# Redesigning a nanobody against a Prevotellaceae pyrophosphokinase

The target is 2-amino-4-hydroxy-6-hydroxymethyldihydropteridine pyrophosphokinase from Prevotellaceae.

Target sequence: MSKKRQLILALGTNHHRQENMRLAQAHLHDLLRDIEFSSSALTAAIGEFPGTYLNCVGRATTSLMLCELQTKFKAIEASCGDSREKREAGCIEMDIDILKYGEERLHEADWDRAYIQRLLIELYSR

Starting nanobody, numbered sequentially: QVQLVESGGGLVQAEGSLRLSCLVSGDVPVTLEMGWYRQAPGKQREFVARIRLNGSTAYADSVRGRFTISKDNSKKTLYLQMGSLQPEDTAVYYCRLEGFRQYWGQGTQVTVSS

Structure prediction before any mutation:
Amino acid sequence: MSKKRQLILALGTNHHRQENMRLAQAHLHDLLRDIEFSSSALTAAIGEFPGTYLNCVGRATTSLMLCELQTKFKAIEASCGDSREKREAGCIEMDIDILKYGEERLHEADWDRAYIQRLLIELYSR
Amino acid sequence: QVQLVESGGGLVQAEGSLRLSCLVSGDVPVTLEMGWYRQAPGKQREFVARIRLNGSTAYADSVRGRFTISKDNSKKTLYLQMGSLQPEDTAVYYCRLEGFRQYWGQGTQVTVSS
């Protein structure tokens, strides 16, 4: 019997934001049947890439291994138009980060960001 | 400084009951989820029960129907009501708080004799 693990994701985009968020969420629903998303929120860029980002967080369960998830998420990013060349130019069509996989926390710095915290509170309050 | 302090463990006969408490002290952190885990000697720590910010609960199959998780926000306390205890429930029980930081309690021993 496959073990189901808790999964928390963060999605972000600074290019074709509404369309790419909708597309990424649709692909994630196909992959993770029970996924629930927060509302989407705009933030200013963090780090060296300028612009305004549209962000959301998601919660699901999965029996997939971490490496399988990472591979599938890279494919979803690519389907939104993501590429190394675009990222180097500051264009983030879609970025899907795993914040939690089972009991393991990832991207620890993101857990301190105010918009992440606000969206997680929203998601876990409903 | 946030601390989780478990209490209520002890020795109990099979089919008995215990109520565990976990007091959250210090600056109360934002809490997405609280839960109970347990670790028997020589085994990995395993999930027992959780309660989320919205009040929803989940249980491991091995305890469903026998254990009830609850919280009292005014007392900053998480509870685990354990009924119909069996020797297989013998373990150290740990309180966990999941928020923007993760916190574990020190554990409280539960021993169920046949």

All structures and binding effects described here are computed predictions, not laboratory measurements.

## Step 1: R52W and G99E

The nanobody's Arg52, in CDR2, lies against target Tyr124 and the like-charged Arg59, while Gly99, in CDR3, makes a backbone hydrogen bond to target Arg105. What happens with tryptophan and glutamate in their places?

The variant comes out far behind in the prediction, with no reliable pose. Neither substitution can be blamed individually, and the starting design remains the current lead.

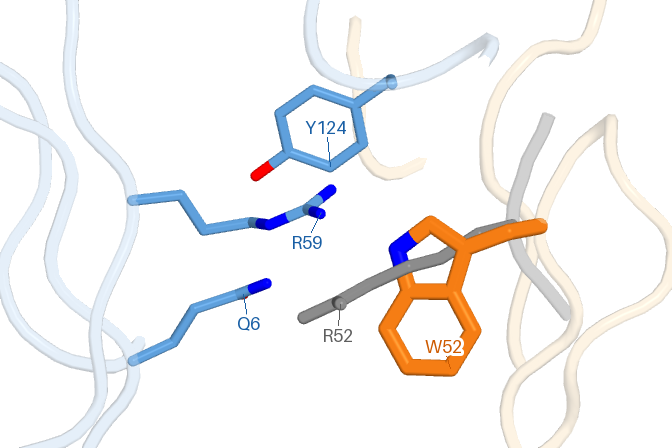
R52W overlaid on the earlier pose near target Gln6, Arg59 and Tyr124, with the old side chain gray, the new one orange and target residues blue. In every panel, a dashed line is a polar contact in that particular model; the text goes by what most predictions agree on, which may be fewer bonds.

## Step 2: F100Y

Phe100 in CDR3 rests on the target's helical Gln117 and Ile121, and its backbone bonds to Arg105. How does an added hydroxyl fare?

Predicted affinity decreases, and tyrosine is dropped. The model finds no dependable pose, perhaps because a polar tip suits this partly greasy surface poorly.

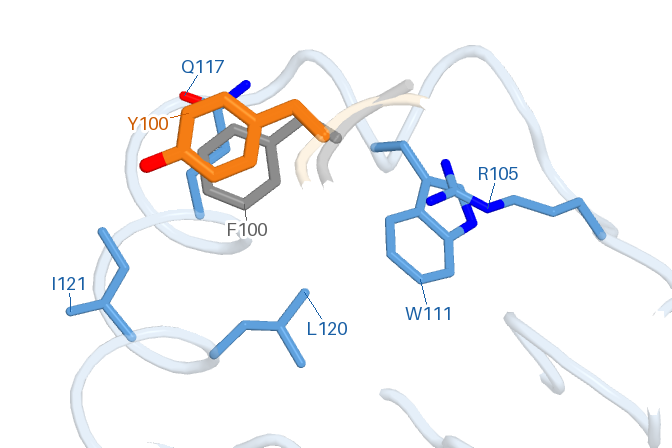
F100Y beside target Arg105, Trp111, Gln117, Leu120 and Ile121.

## Step 3: L53I and Q102I

Leu53 in CDR2 touches target Tyr124 and Ser125, and Gln102 in CDR3 leans on target Arg105. What does isoleucine at both positions do?

This pair comes out ahead in the prediction and becomes the current lead. Ile53 keeps only Tyr124, and Ile102 still meets Arg105, so the contacts leave the gain unexplained.

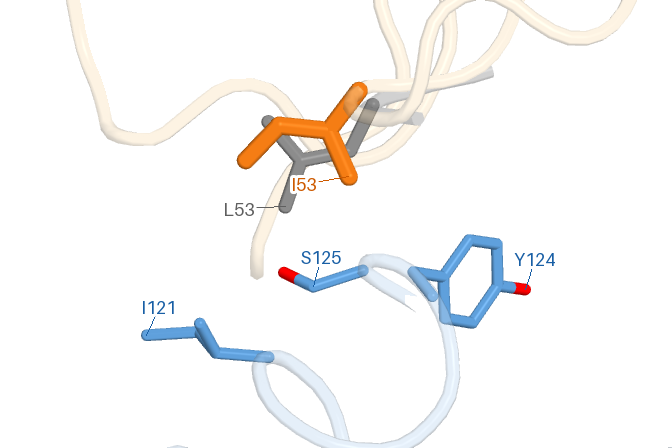
L53I near target Ile121, Tyr124 and Ser125.

## Step 4: R52W

Arg52 now hydrogen-bonds to target Gln6, still beside Arg59 and Tyr124. How does tryptophan do alone?

Predicted affinity increases, and Trp52 is kept. It lies against Tyr124, while the nanobody's Arg50 gains a salt bridge to target Glu103. Removing a positive charge near Arg59 plausibly helps. In hindsight, step 1 may have suffered from G99E, though the background also differed.

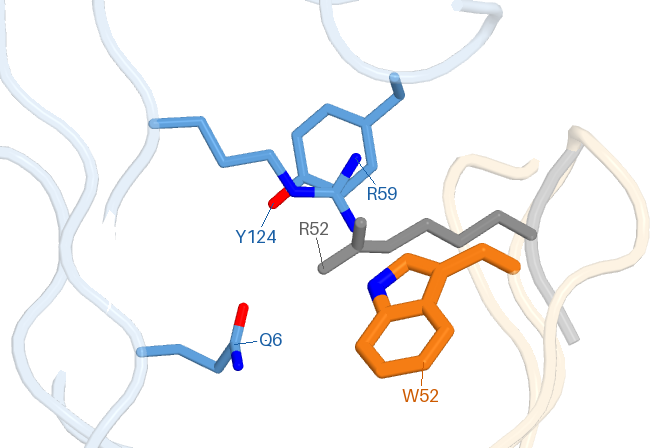
R52W near target Gln6, Arg59 and Tyr124.

## Step 5: P29N, E98D and G99S

Pro29 in CDR1 has no lasting target contact. Glu98 in CDR3 bridges to target Lys100 and Arg105 but sits near the like-charged Glu103, and Gly99 bonds to Arg105 through its backbone. What follows when all three change?

The trio moves ahead in the prediction and is carried forward. Asp98 keeps the Arg105 bridge, while Asn29 and Ser99 make no consistent contact. The shorter acid may ease repulsion from Glu103, but no single substitution can take the credit.

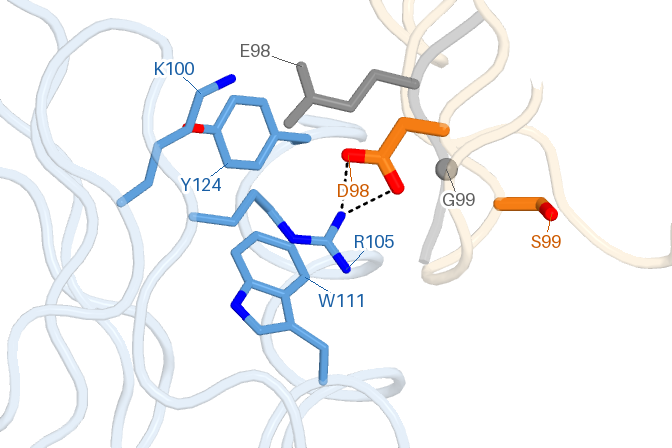
E98D and G99S near target Lys100, Arg105, Trp111 and Tyr124.

## Step 6: F100Y and R101I

Phe100 now covers target Gln117, Leu120 and Ile121, while its neighbour Arg101 only grazes target Asp112. How do tyrosine and isoleucine work together here?

Predicted affinity decreases sharply, no credible pose emerges, and both are discarded. Tyrosine was already unfavorable alone, and removing a positive charge near Asp112 may add to the cost.

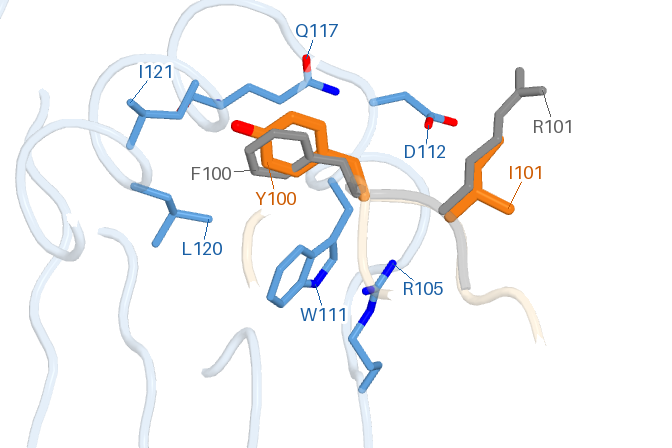
F100Y and R101I overlaid on the earlier pose near target Arg105, Trp111, Asp112, Gln117, Leu120 and Ile121.

## Step 7: R50H

Arg50 in CDR2 pairs with target Glu103 but also lies near the positive Lys100. What does histidine make of this mixed environment?

It lands far behind in the prediction, without a trustworthy pose, so arginine stays. Histidine is shorter and mostly neutral, and probably cannot replace the salt bridge.

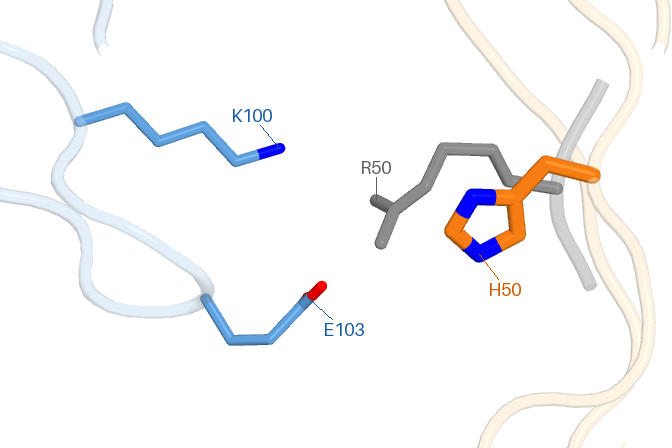
R50H near target Lys100 and Glu103.

## Step 8: I53F

Ile53 touches only target Tyr124. What does an aromatic ring do here?

Predicted affinity increases, making this the current lead. The pose shifts, and Phe53 settles on target Gln6, Glu36, Arg59 and Ala60, largely a strand surface. The nanobody's Leu32 gains a backbone hydrogen bond to Gln6 and contact with Ile8, while Trp52 leaves Tyr124 and Val30 reaches it. A broad, flat ring seems to support this new seating.

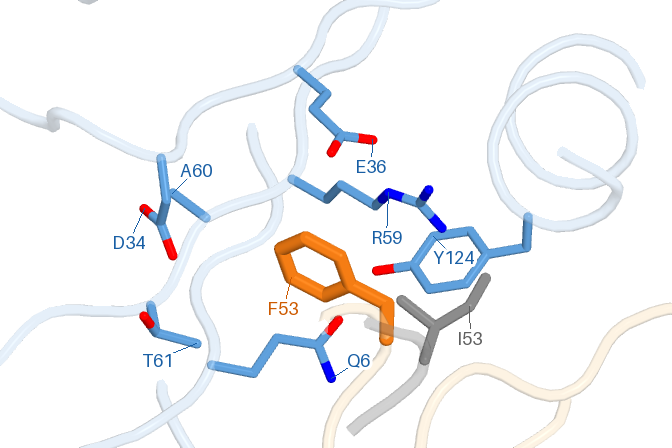
I53F, with the old binder overlaid on the new pose, near target Gln6, Asp34, Glu36, Arg59, Ala60, Thr61 and Tyr124.

## Step 9: V30I

Val30 in CDR1 sits against the target's helical Ile121 and Tyr124. What does one more carbon bring?

The variant falls behind in the prediction, and valine is retained. Ile30 adds contact with target Leu120, but the nanobody's Glu33 loses its salt bridge to target Lys100. The extra bulk may nudge CDR1 out of place.

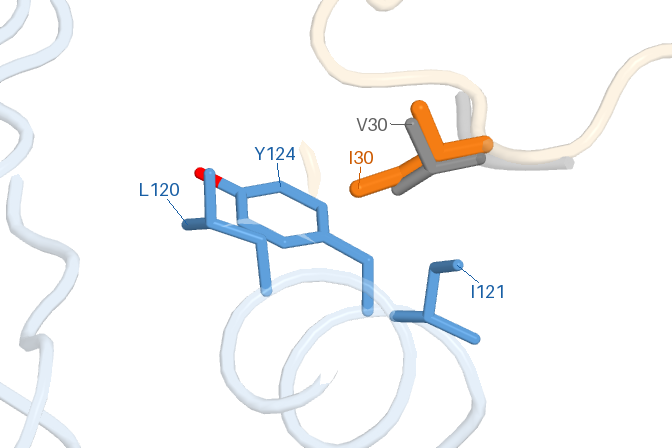
V30I against target Leu120, Ile121 and Tyr124.

## Step 10: F53L

Phe53 lies across target Gln6, Glu36, Arg59 and Ala60. How does the original leucine perform now?

Predicted affinity decreases steeply, so phenylalanine stays. The pose shifts, Leu53 returns to target Tyr124 and Ser125, and Leu32 loses Gln6 and Ile8. Hydrophobicity alone appears insufficient to hold the seating on the strands.

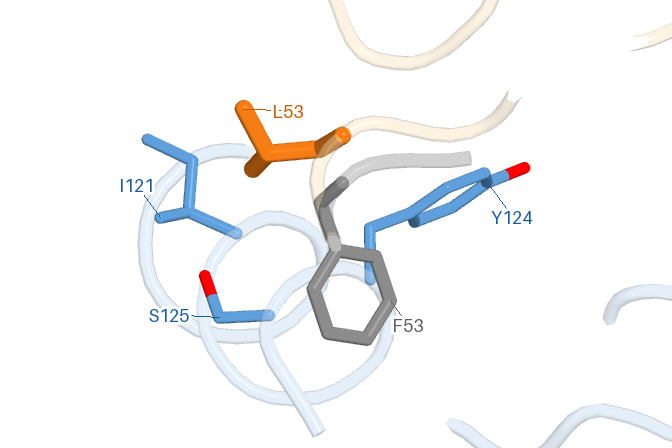
F53L, with the old binder overlaid on the new pose, near target Ile121, Tyr124 and Ser125.

## Step 11: N29S and T31I

In CDR1, Asn29 brushes target Ile121 and Thr31 brushes Tyr124. What do serine and isoleucine offer at these margins?

They come out behind in the prediction and are set aside. Ser29 now rests on Ile121, but Val30 loses that contact, and Ile31 still hardly reaches Tyr124. Trp52 also loses target Gln6 and Phe53 loses Ala60, which may outweigh new salt bridges from CDR3.

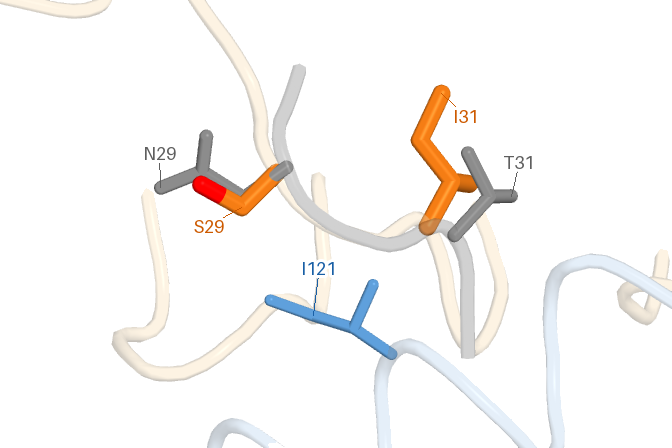
N29S and T31I near target Ile121.

## Step 12: S99A

In the current lead, Ser99 makes a backbone hydrogen bond to target Arg105. Does its hydroxyl matter?

Predicted affinity is essentially unchanged, and serine stays. Ala99 makes the same backbone bond, suggesting that the hydroxyl contributes little.

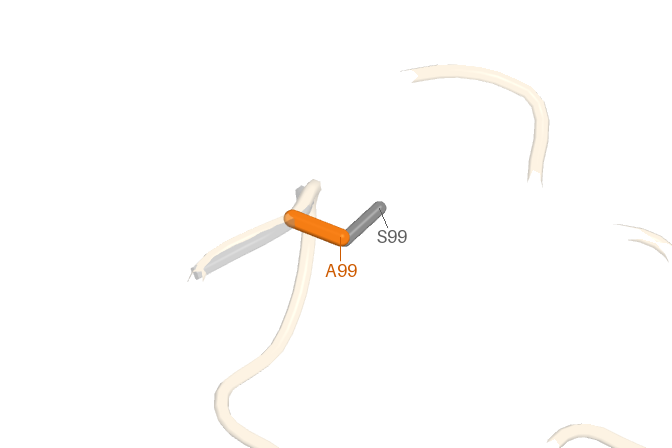
S99A, with no target residue close enough to be drawn.

## Step 13: F53D and I102W

Phe53 covers the patch around target Glu36 and Arg59, while Ile102 makes only glancing contact with target Arg105. How do aspartate and tryptophan compare?

The prediction puts them far behind, and neither is adopted. Trp102 lies against Arg105, but Asp53 merely skims Tyr124, and Trp52 loses target Lys4, Arg5 and Thr61. Losing the ring at 53 is a likely cause, although the two effects are not separated.

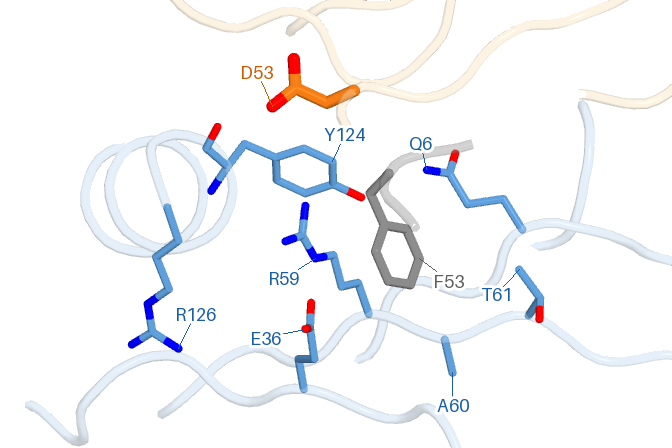
F53D near target Gln6, Glu36, Arg59, Ala60, Thr61, Tyr124 and Arg126.

## Step 14: R96Y and F100Y

Arg96 in CDR3 forms a salt bridge with target Glu103, and Phe100 now touches target Trp111, Gln117, Leu120 and Ile121. What happens with tyrosine at both?

A large decrease in predicted affinity follows, with no convincing pose, and the current lead stands. Tyrosine cannot supply the charge that paired with Glu103, which may compound the penalty seen earlier at position 100.

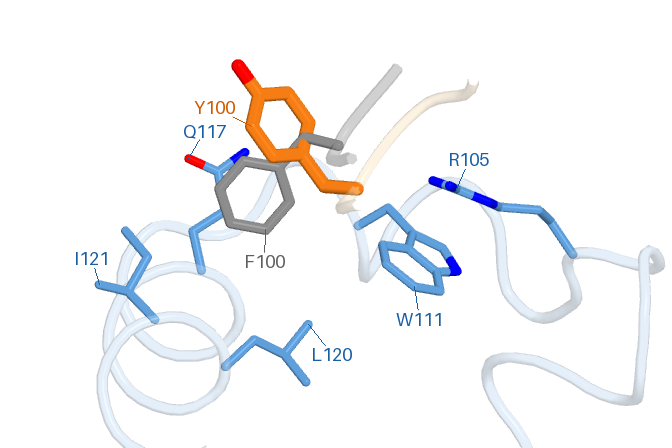
F100Y overlaid on the earlier pose near target Arg105, Trp111, Gln117, Leu120 and Ile121.

## Step 15: W52R and F53L

Trp52 spreads over target Lys4, Arg5, Gln6 and Thr61, beside Phe53 on its own patch. What does restoring both starting residues do?

This variant comes out far behind in the prediction and is not kept. The pose shifts, placing Arg52 beside the like-charged Arg59 and Leu53 on Tyr124 and Ser125. F53L alone was already very costly, so arginine's share is uncertain.

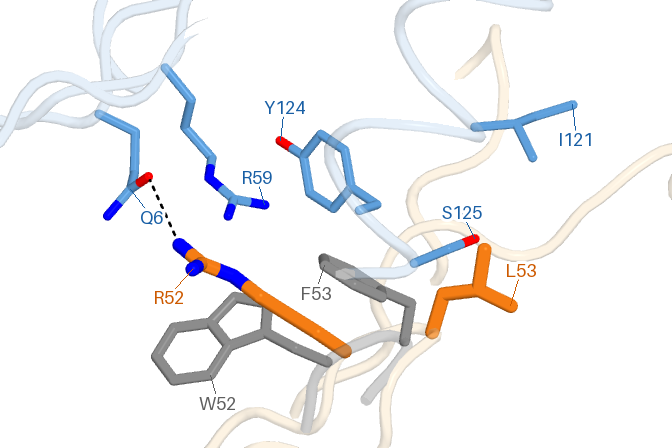
F53L and W52R, with the old binder overlaid on the new pose, near target Gln6, Arg59, Ile121, Tyr124 and Ser125.

## Step 16: F100Y

Phe100 nestles among target Trp111, Gln117, Leu120 and Ile121. How does tyrosine alone fare in this setting?

Predicted affinity decreases, and phenylalanine remains. Tyr100 keeps the backbone bond to Arg105 and hydrogen-bonds to the backbone of Gln117, but loses Leu120 and Ile121. The new polar bond apparently does not repay the lost hydrophobic contact.

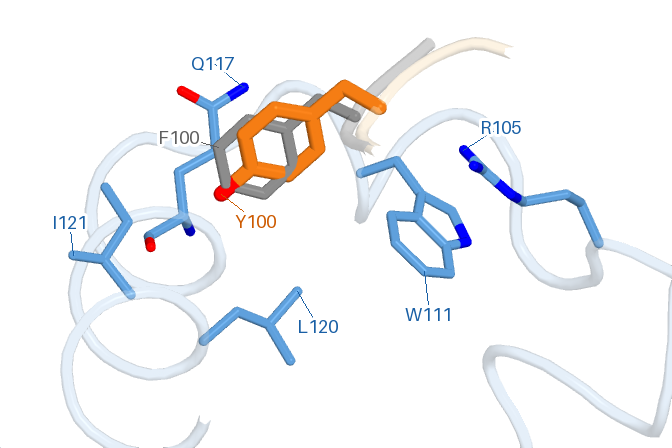
F100Y among target Arg105, Trp111, Gln117, Leu120 and Ile121.

## What this target asks of a binder

The best design is the one from step 8, carrying P29N, R52W, L53F, E98D, G99S and Q102I. It has a confidently modelled interface and comes out far ahead of the start in the prediction.

Final sequence: QVQLVESGGGLVQAEGSLRLSCLVSGDVNVTLEMGWYRQAPGKQREFVARIWFNGSTAYADSVRGRFTISKDNSKKTLYLQMGSLQPEDTAVYYCRLDSFRIYWGQGTQVTVSS

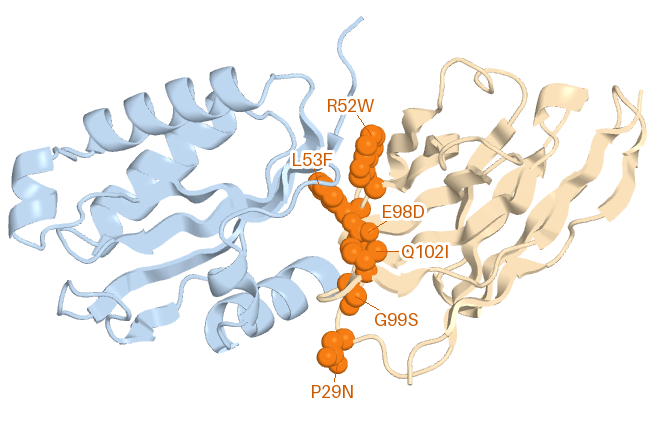
The final complex, with the target pale blue, the binder pale orange and side chains that differ from the start as orange spheres.

The predictions favor two aromatic residues in CDR2: Trp52 on target Lys4, Arg5, Gln6 and Thr61, and Phe53 on Gln6, Glu36, Arg59 and Ala60. On the target's helical surface they favor nonpolar side chains of the right size, with Phe100 among Trp111, Gln117, Leu120 and Ile121, and a compact Val30 against Ile121 and Tyr124. The nanobody's Leu32 links the strand and helical surfaces.

They also favor matched charges, with Arg50 and Arg96 facing target Glu103, and Glu33 and Asp98 facing target Lys100. Binder positions 99 and 100 hold target Arg105 through their backbones, and serine or alanine serves about equally at 99.

The predictions argue against tyrosine at 100, isoleucine at 30, smaller side chains at 53, and giving up the positive charges that face Glu103. An added contact is no gain in the model if it costs a more useful one.